# Side-chain preferences of a minibinder against a mucin-binding protein

A tyrosine on a β-strand of the *Limosilactobacillus mucosae* mucin-binding protein offered two kinds of contact: its backbone paired with the first strand of a 90-residue minibinder, and it also packed against a binder leucine.

Target sequence: LTSPTIAGYTPSEAVVKRSSNSDAEQGPTVPVIYTADAQKVHVQYIDGETDKLLRQDDLDGYTDETIPYSTAEGIKKFEGDGYELFKDNFPAGEKFDNDDKTDQTYTVIFKHHRENVDPNHSS

Starting binder: PKRYILNISAYQKGGGMSPEEAIKKFYKAFNKLSDKEKRRFMEKLREARKKGKNSPEVTREIMKEVFGDKLDPKLLEDHDFKLSVEEVDN

Predicted complex (target, then binder):
């Protein structure tokens, strides 16, 4: 009997105990336990003018869990380094997906601040 | 990680197909659903369970709604199915 396949979950053996069926019209009851698979997410902070990777945050979790991550800290850090946010592609409330073969990757893209001047300049 | 327990049983009402064969045929049809359809089916079972609704009649309606014509209507005429899904914290 082939177990139902559910992407992102691994089935395990049925529970040890089985109740005898006292209802003559009822067939067997077959329990299947599905455990969420491990999933990985990468958040890449990118200098959009040079295509350089500034930082990659790697996140581990399980299928369908909300990713406990916010780009706010990373954006604040790179804005303090003189970058300007161009595009944050990380969706709010994003979850680990169910694709065991492929990691999720999201980009946060920056551009250089157009009015970045030498701090020692006479101002 | 999250774990779910899926329980399935079938009750023969007619025809010549055993409950075991009916479950096998249901599994085969389920495995041909897209991931989106499978997730919709599991969500509907979960919602019904939260409301205390896991009767064969509720299962039949969910099966009809999600599978449409992908499930042999004779299967549902000759059998009642009872499916439940339970979340297990750990």
């Amino acid at each position: 009997l082939t177990s139902p396949t559910i992407a992102g979950y691994t089935p395990s053996e049925a529970v040890v105990k089985r109740s005898s069926n006292s209802d003559a019209e009822q067939g067997p009851t077959v329990p299947v336990i599905y455990t969420a698979d491990a999933q990985k997410v990468h958040v890449q902070y990118i200098d959009g003018e040079t295509d350089k990777l500034l930082r990659q945050d790697d996140l581990d979790g399980y299928t369908d869990e909300t990713i406990p991550y916010s780009t706010a800290e990373g954006i604040k850090k790179f804005e303090g380094d003189g970058y300007e946010l161009f595009k944050d592609n990380f969706p709010a409330g994003e979850k680990f997906d169910n694709d065991d073969k492929t990691d999720q990757t999201y980009t946060v893209i920056f551009k250089h601040h157009r009015e970045n001047v030498d701090p020692n300049h006479s101002s | 990680p999250k774990r779910y327990i899926l329980n399935i049983s079938a009750y023969q009402k007619g025809g010549g197909m055993s409950p075991e064969e009916a479950i096998k045929k249901f599994y085969k049809a389920f495995n041909k659903l897209s991931d989106k359809e499978k997730r919709r089916f599991m969500e509907k079972l979960r919602e019904a369970r939260k409301k205390g609704k896991n009767s064969p009649e509720v299962t039949r309606e969910i099966m009809k709604e999600v599978f449409g014509d992908k499930l042999d209507p004779k299967l549902l005429e000759d059998h009642d199915f009872k499916l439940s899904v339970e979340e297990v914290d750990n």

That tyrosine was target Y34. Below, target residues are labelled as such, and all others belong to the binder. All structures and binding outcomes came from computation, and none was measured. Each step was compared with the parent sequence, the best design up to that point.

## The paired strand and the N-terminus

Step 1 made L6->Y, at a strand leucine that paired with the backbone of target V32 and lay against target Y34. After this mutation, predicted affinity fell below that of the parent sequence. The variant could not be placed reliably, possibly because the ring was too bulky for this site.

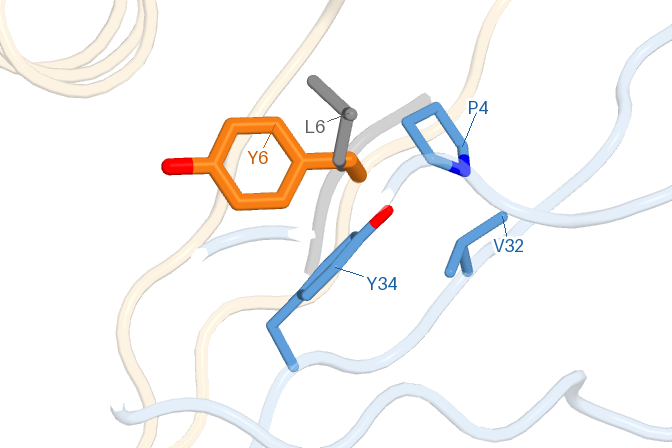
L6->Y, with the old side chain gray, the new one orange, and target P4, V32 and Y34 blue. Only one of the repeated predictions is pictured each time, with dashes for its possible hydrogen bonds; a bond that most other predictions lack is treated as absent in the text.

Step 2 combined Y4->K + A10->F + D35->S + R39->Q. Y4 had contacted target Y9 and paired with target Y34, while A10 paired with target G27. In helix 2, D35 had grazed target A7 and N98, and R39 formed a salt bridge with target D64. The set was a large loss for predicted binding. No dependable complex emerged, and no single mutation could be blamed.

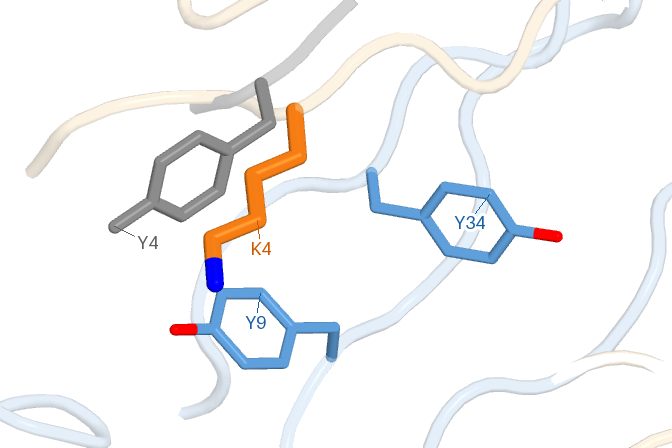
Y4->K beside target Y9 and Y34.

Step 3 introduced I8->F, where the strand made a backbone hydrogen bond with target V30. The computed verdict was neutral for binding. The phenylalanine only brushed target P28 and T29, so its extra surface apparently went unused.

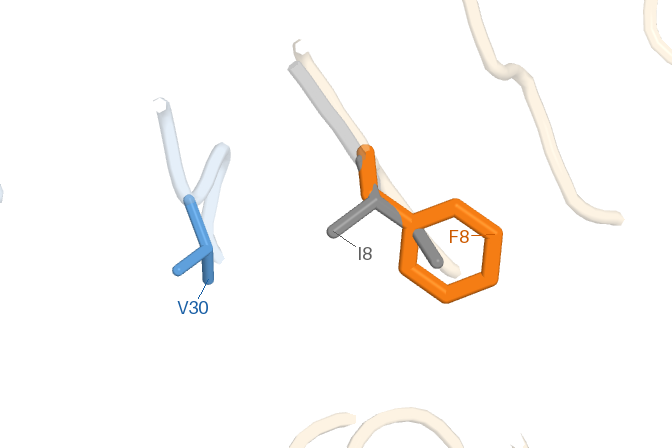
I8->F beside target V30.

Step 4 tested P1->D, replacing the terminal proline that rested on target T35 and Y62. Against the parent sequence, the variant lost heavily on predicted affinity. Its position on the target was uncertain, and a carboxylate may have been a poor partner for the aromatic surface there.

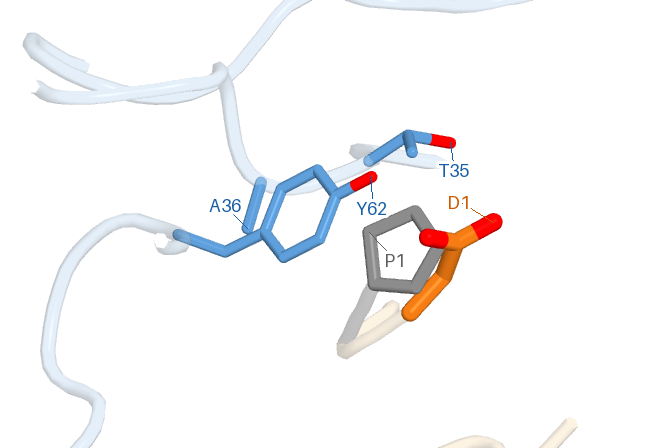
P1->D with target T35, A36 and Y62.

Step 5 made S9->M, at a strand serine lying against target T29. With this mutation the binder showed a large predicted gain in affinity and became the parent sequence. Methionine kept that contact, perhaps covering more of the threonine, and M42 in helix 2 newly reached target Y34.

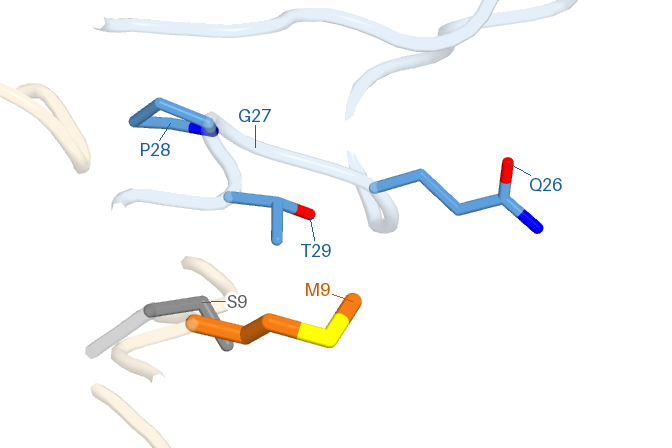
S9->M with target Q26, G27, P28 and T29.

Step 6 combined I5->F + P19->E + E20->K + F30->K. I5 had lightly touched target P31, V32 and I33. In helix 1, P19 had grazed target P28, E20 met that proline and formed a salt bridge with target R18, and F30 covered target P4 and I6. The combination amounted to a severe loss for modelled binding. No reliable arrangement was found. Charge reversal beside an arginine and a lysine on a nonpolar patch were plausible causes, though neither was isolated.

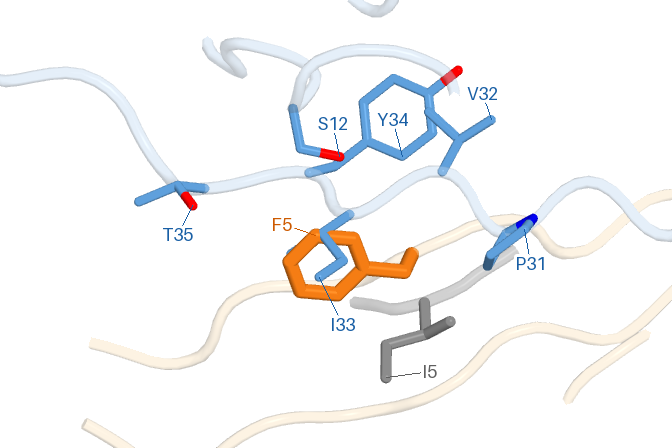
I5->F, overlaid on the earlier design's pose, with target P31, V32 and I33.

Step 7 made M9->T, replacing the methionine against target T29. The prediction classed it as stabilizing for binding, and it was carried forward. Threonine hydrogen-bonded to target T29 and touched target G27, while A10 paired with target P28, N7 met target P31 and Y11 reached target G27. A β-branched residue probably favored strand pairing enough to offset the contacts lost by Y27 (target L1 and T2) and M42 (target Y34).

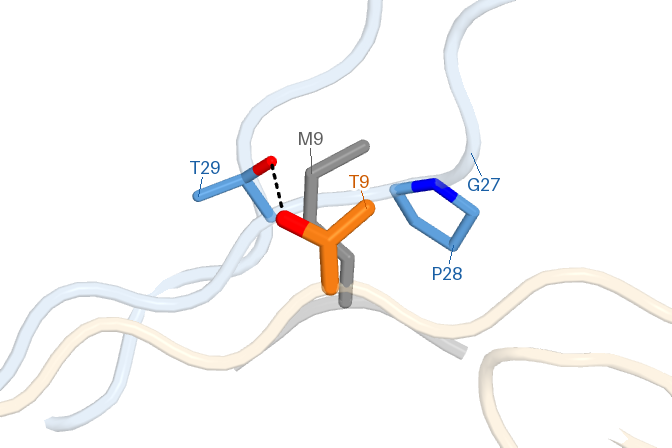
M9->T with target G27, P28 and T29.

Step 8 introduced R3->Q, where arginine lay across target I33 and T35. The variant tied with the parent sequence on predicted affinity and was not retained. Glutamine preserved both contacts and added a hydrogen bond to target T35, which may merely have replaced one with water.

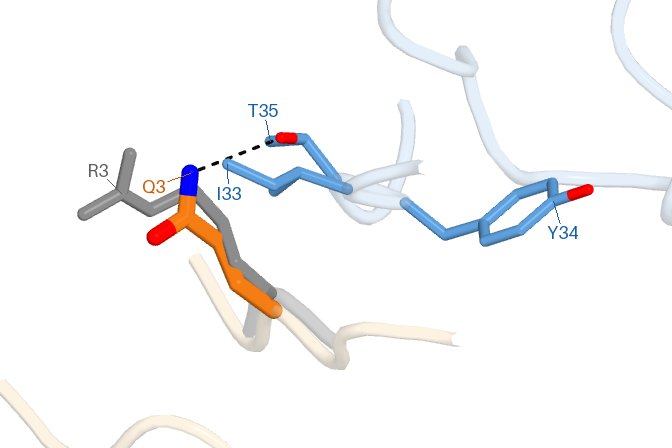
R3->Q with target I33, Y34 and T35.

Step 9 combined Y4->W + I5->L + I8->Y + R39->Q. Y4 had engaged target Y9 and Y34, I5 target P31 and I33, I8 target V30, and R39 target D64. After these mutations, predicted affinity dropped sharply. W4 gained packing against target I6 and Y34, but L5 lost target I33, Y8 kept only its backbone bond, and the salt bridge vanished. R39->Q had also appeared in step 2, which cast suspicion on it without proving it responsible.

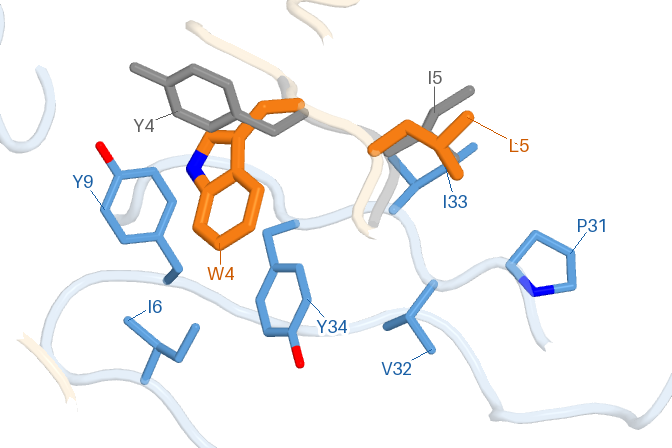
Y4->W + I5->L with target I6, Y9, P31, I33 and Y34.

## Helix 1 and the ends of the strand

Step 10 combined G16->S + Y27->M + K44->L + D89->N. Of the old residues, only Y27 in helix 1 had made steady contact, with target P4 and V30. The set was a gain for predicted binding, and all four mutations entered the parent sequence. M27 lay against target L1 and P4. E20, I23 and N31 gained packing against target R18, P28 and P4, respectively, while N7 left target P31. A flexible methionine may have let the helix settle, but it was not tested alone.

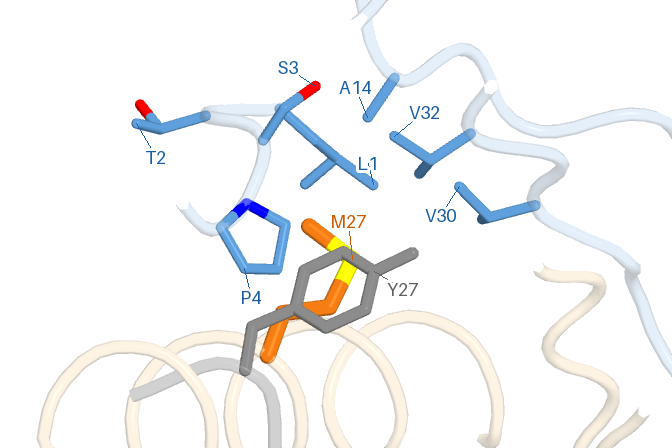
Y27->M with target L1, P4 and V30.

Step 11 made Y11->F, where the ring lay along target E25, Q26 and G27. The modelled effect on binding was neutral. Phenylalanine retained the latter two contacts, suggesting that the hydroxyl contributed little.

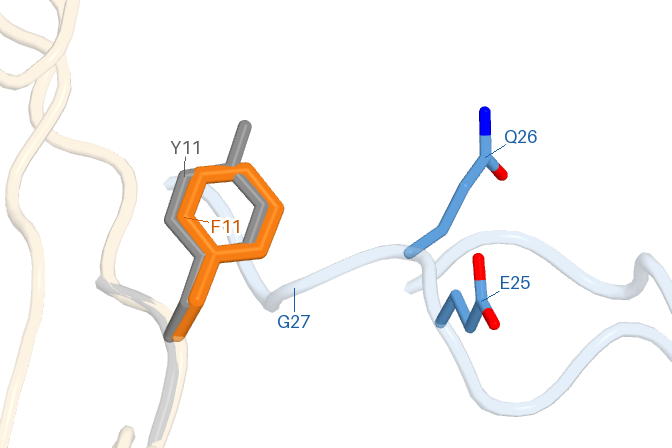
Y11->F with target E25, Q26 and G27.

Step 12 tested P1->F, at the contact with target T35 and Y62. The variant drew level with the parent sequence on computed affinity. Both contacts persisted, and D35 gained a hydrogen bond to the backbone of target A7. Taken with step 4, this implied that nonpolar character mattered more than proline's shape.

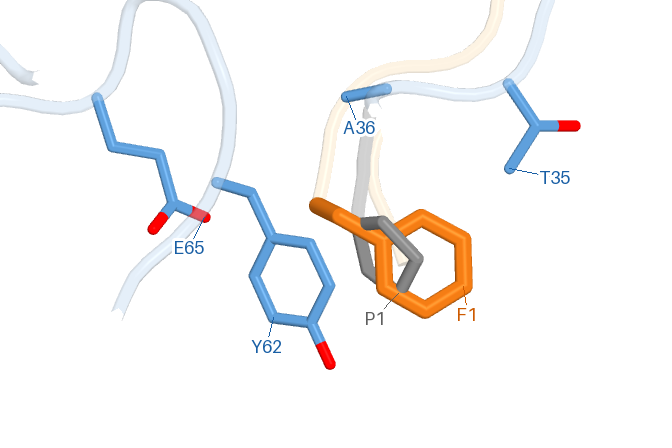
P1->F with target T35, A36, Y62 and E65.

Step 13 introduced M27->W, replacing the methionine against target L1 and P4. After the mutation, the binder showed a predicted loss in affinity. Tryptophan kept only target P4, and although N7 regained target P31, N31 and M42 lost their packing against target P4 and Y34, respectively. The rigid indole probably hindered the seating of the helices.

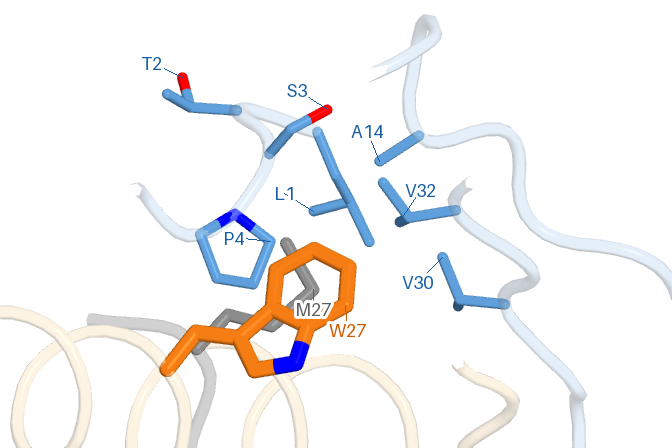
M27->W with target L1, P4 and V30.

## The helical face and the neighboring strand

Step 14 combined L6->Q + M27->F + N31->Y + D35->Y. L6 had engaged target V32 and Y34, and M27 target L1 and P4. N31 had touched target P4 and hydrogen-bonded to the backbone and side chain of target T5, while D35 bonded to target N98. Together the mutations were a major loss for predicted binding. The complex could not be modelled with confidence, so a polar residue at position 6 and crowding near target P4 remained only possible explanations.

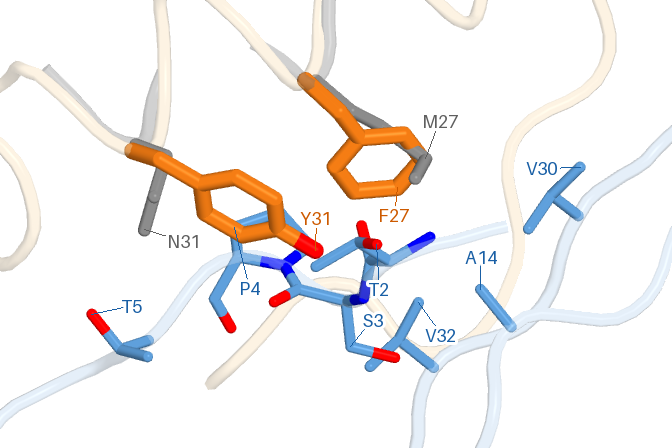
M27->F + N31->Y, overlaid on the earlier design's pose, with target S3, P4, T5 and V30.

Step 15 made D35->G, at the aspartate hydrogen-bonded to target N98. The computed verdict on binding was neutral. Glycine made no persistent contact, so that bond appeared dispensable.

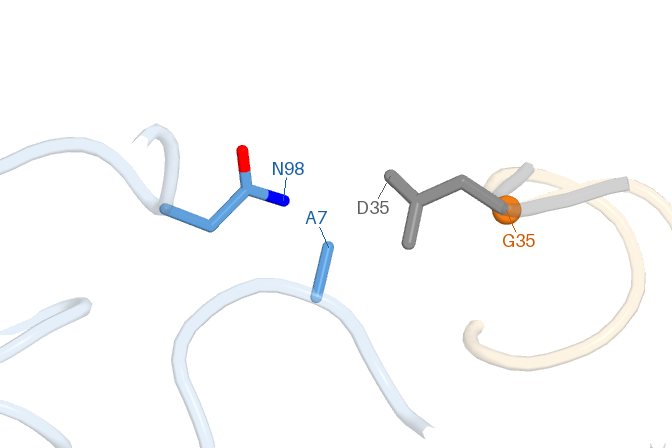
D35->G with target A7 and N98.

Step 16 combined Y4->F + L6->M + Y11->S + L44->S. Y4 and L6 had paired with the target strand and rested on target Y9 and Y34, respectively. Y11 had covered target E25 to G27, and L44 had no lasting contact. Against the parent sequence, the variant tied on predicted affinity. Backbone pairing survived, F4 added packing against target I6 and Y34, and M6 reached target P4. However, S11 made only glancing contact, D35 lost target N98 and M42 lost target Y34, so gains and losses may have cancelled.

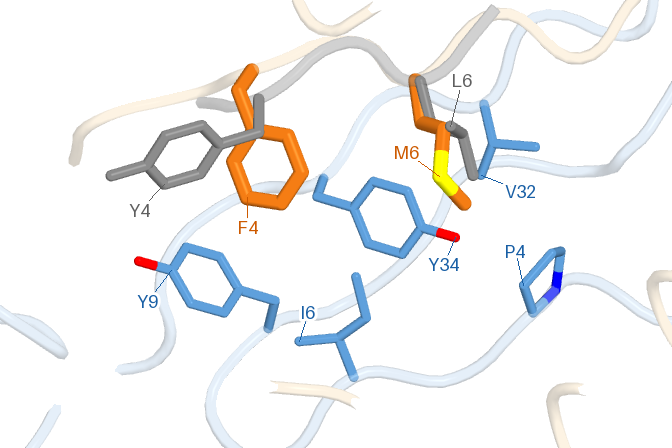
Y4->F + L6->M with target P4, I6, Y9, V32 and Y34.

Step 17 tested P19->E alone, at the helix 1 proline against target P28. After this mutation, predicted affinity was on a par with the parent sequence. Glutamate kept the contact, while E20 shifted its packing from target R18 and P28 to target V16. Although the parent sequence had since changed, this suggested that P19->E alone did not explain step 6.

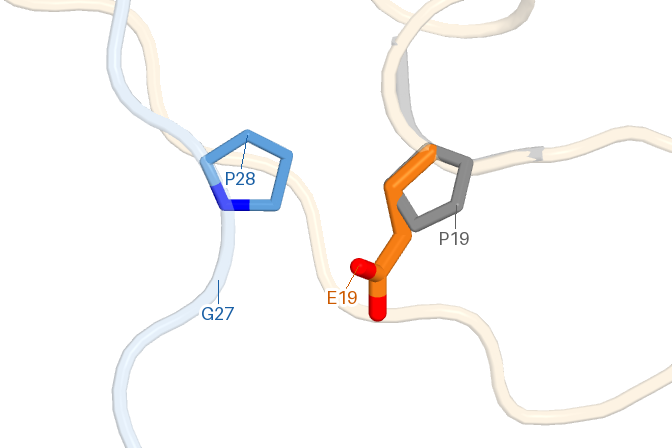
P19->E with target G27 and P28.

## The interface as a whole

The best design came from step 10 and carried S9->T + G16->S + Y27->M + K44->L + D89->N. It was predicted to bind far better than the starting binder, and its interface was modelled with confidence.

Final binder: PKRYILNITAYQKGGSMSPEEAIKKFMKAFNKLSDKEKRRFMELLREARKKGKNSPEVTREIMKEVFGDKLDPKLLEDHDFKLSVEEVNN

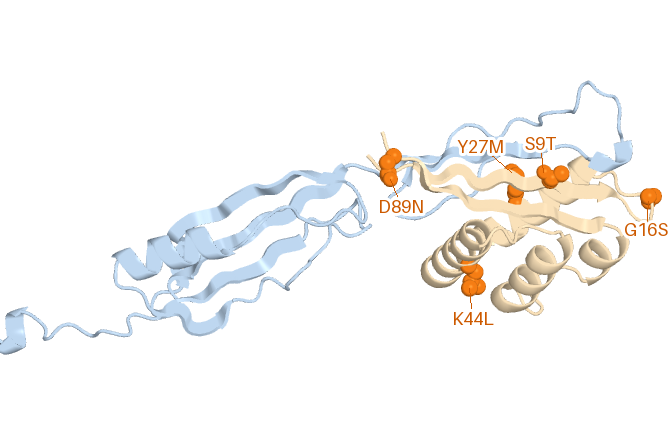
The whole final complex, with the target pale blue, the binder pale orange and the side chains that differ from the start as orange spheres.

The predictions favored a binder strand paired through positions 2, 4, 6, 8 and 10 with target A36, Y34, V32, V30 and P28. The clearest side-chain preference was at position 9, opposite target T29, where threonine surpassed methionine and methionine far surpassed serine. Position 1 suited a nonpolar ring against target T35 and Y62. Combined mutations suggested tyrosine or phenylalanine at position 4 and leucine or methionine at position 6.

On the helices, the favored design placed M27, F30 and M42 over the nonpolar surface of target L1, P4, I6 and Y34. N31 and K38 hydrogen-bonded to target T5, and E20 and R39 formed salt bridges with target R18 and D64, although these polar contacts were never tested singly. Positions 3, 8, 11, 19 and 35 each tolerated a substitution without benefit.

The predictions disfavored aspartate at position 1, tyrosine at position 6 and tryptophan at position 27. Less certainly, they argued against removing the salt bridges or putting charged or strongly polar side chains at packing positions 4, 6 and 30.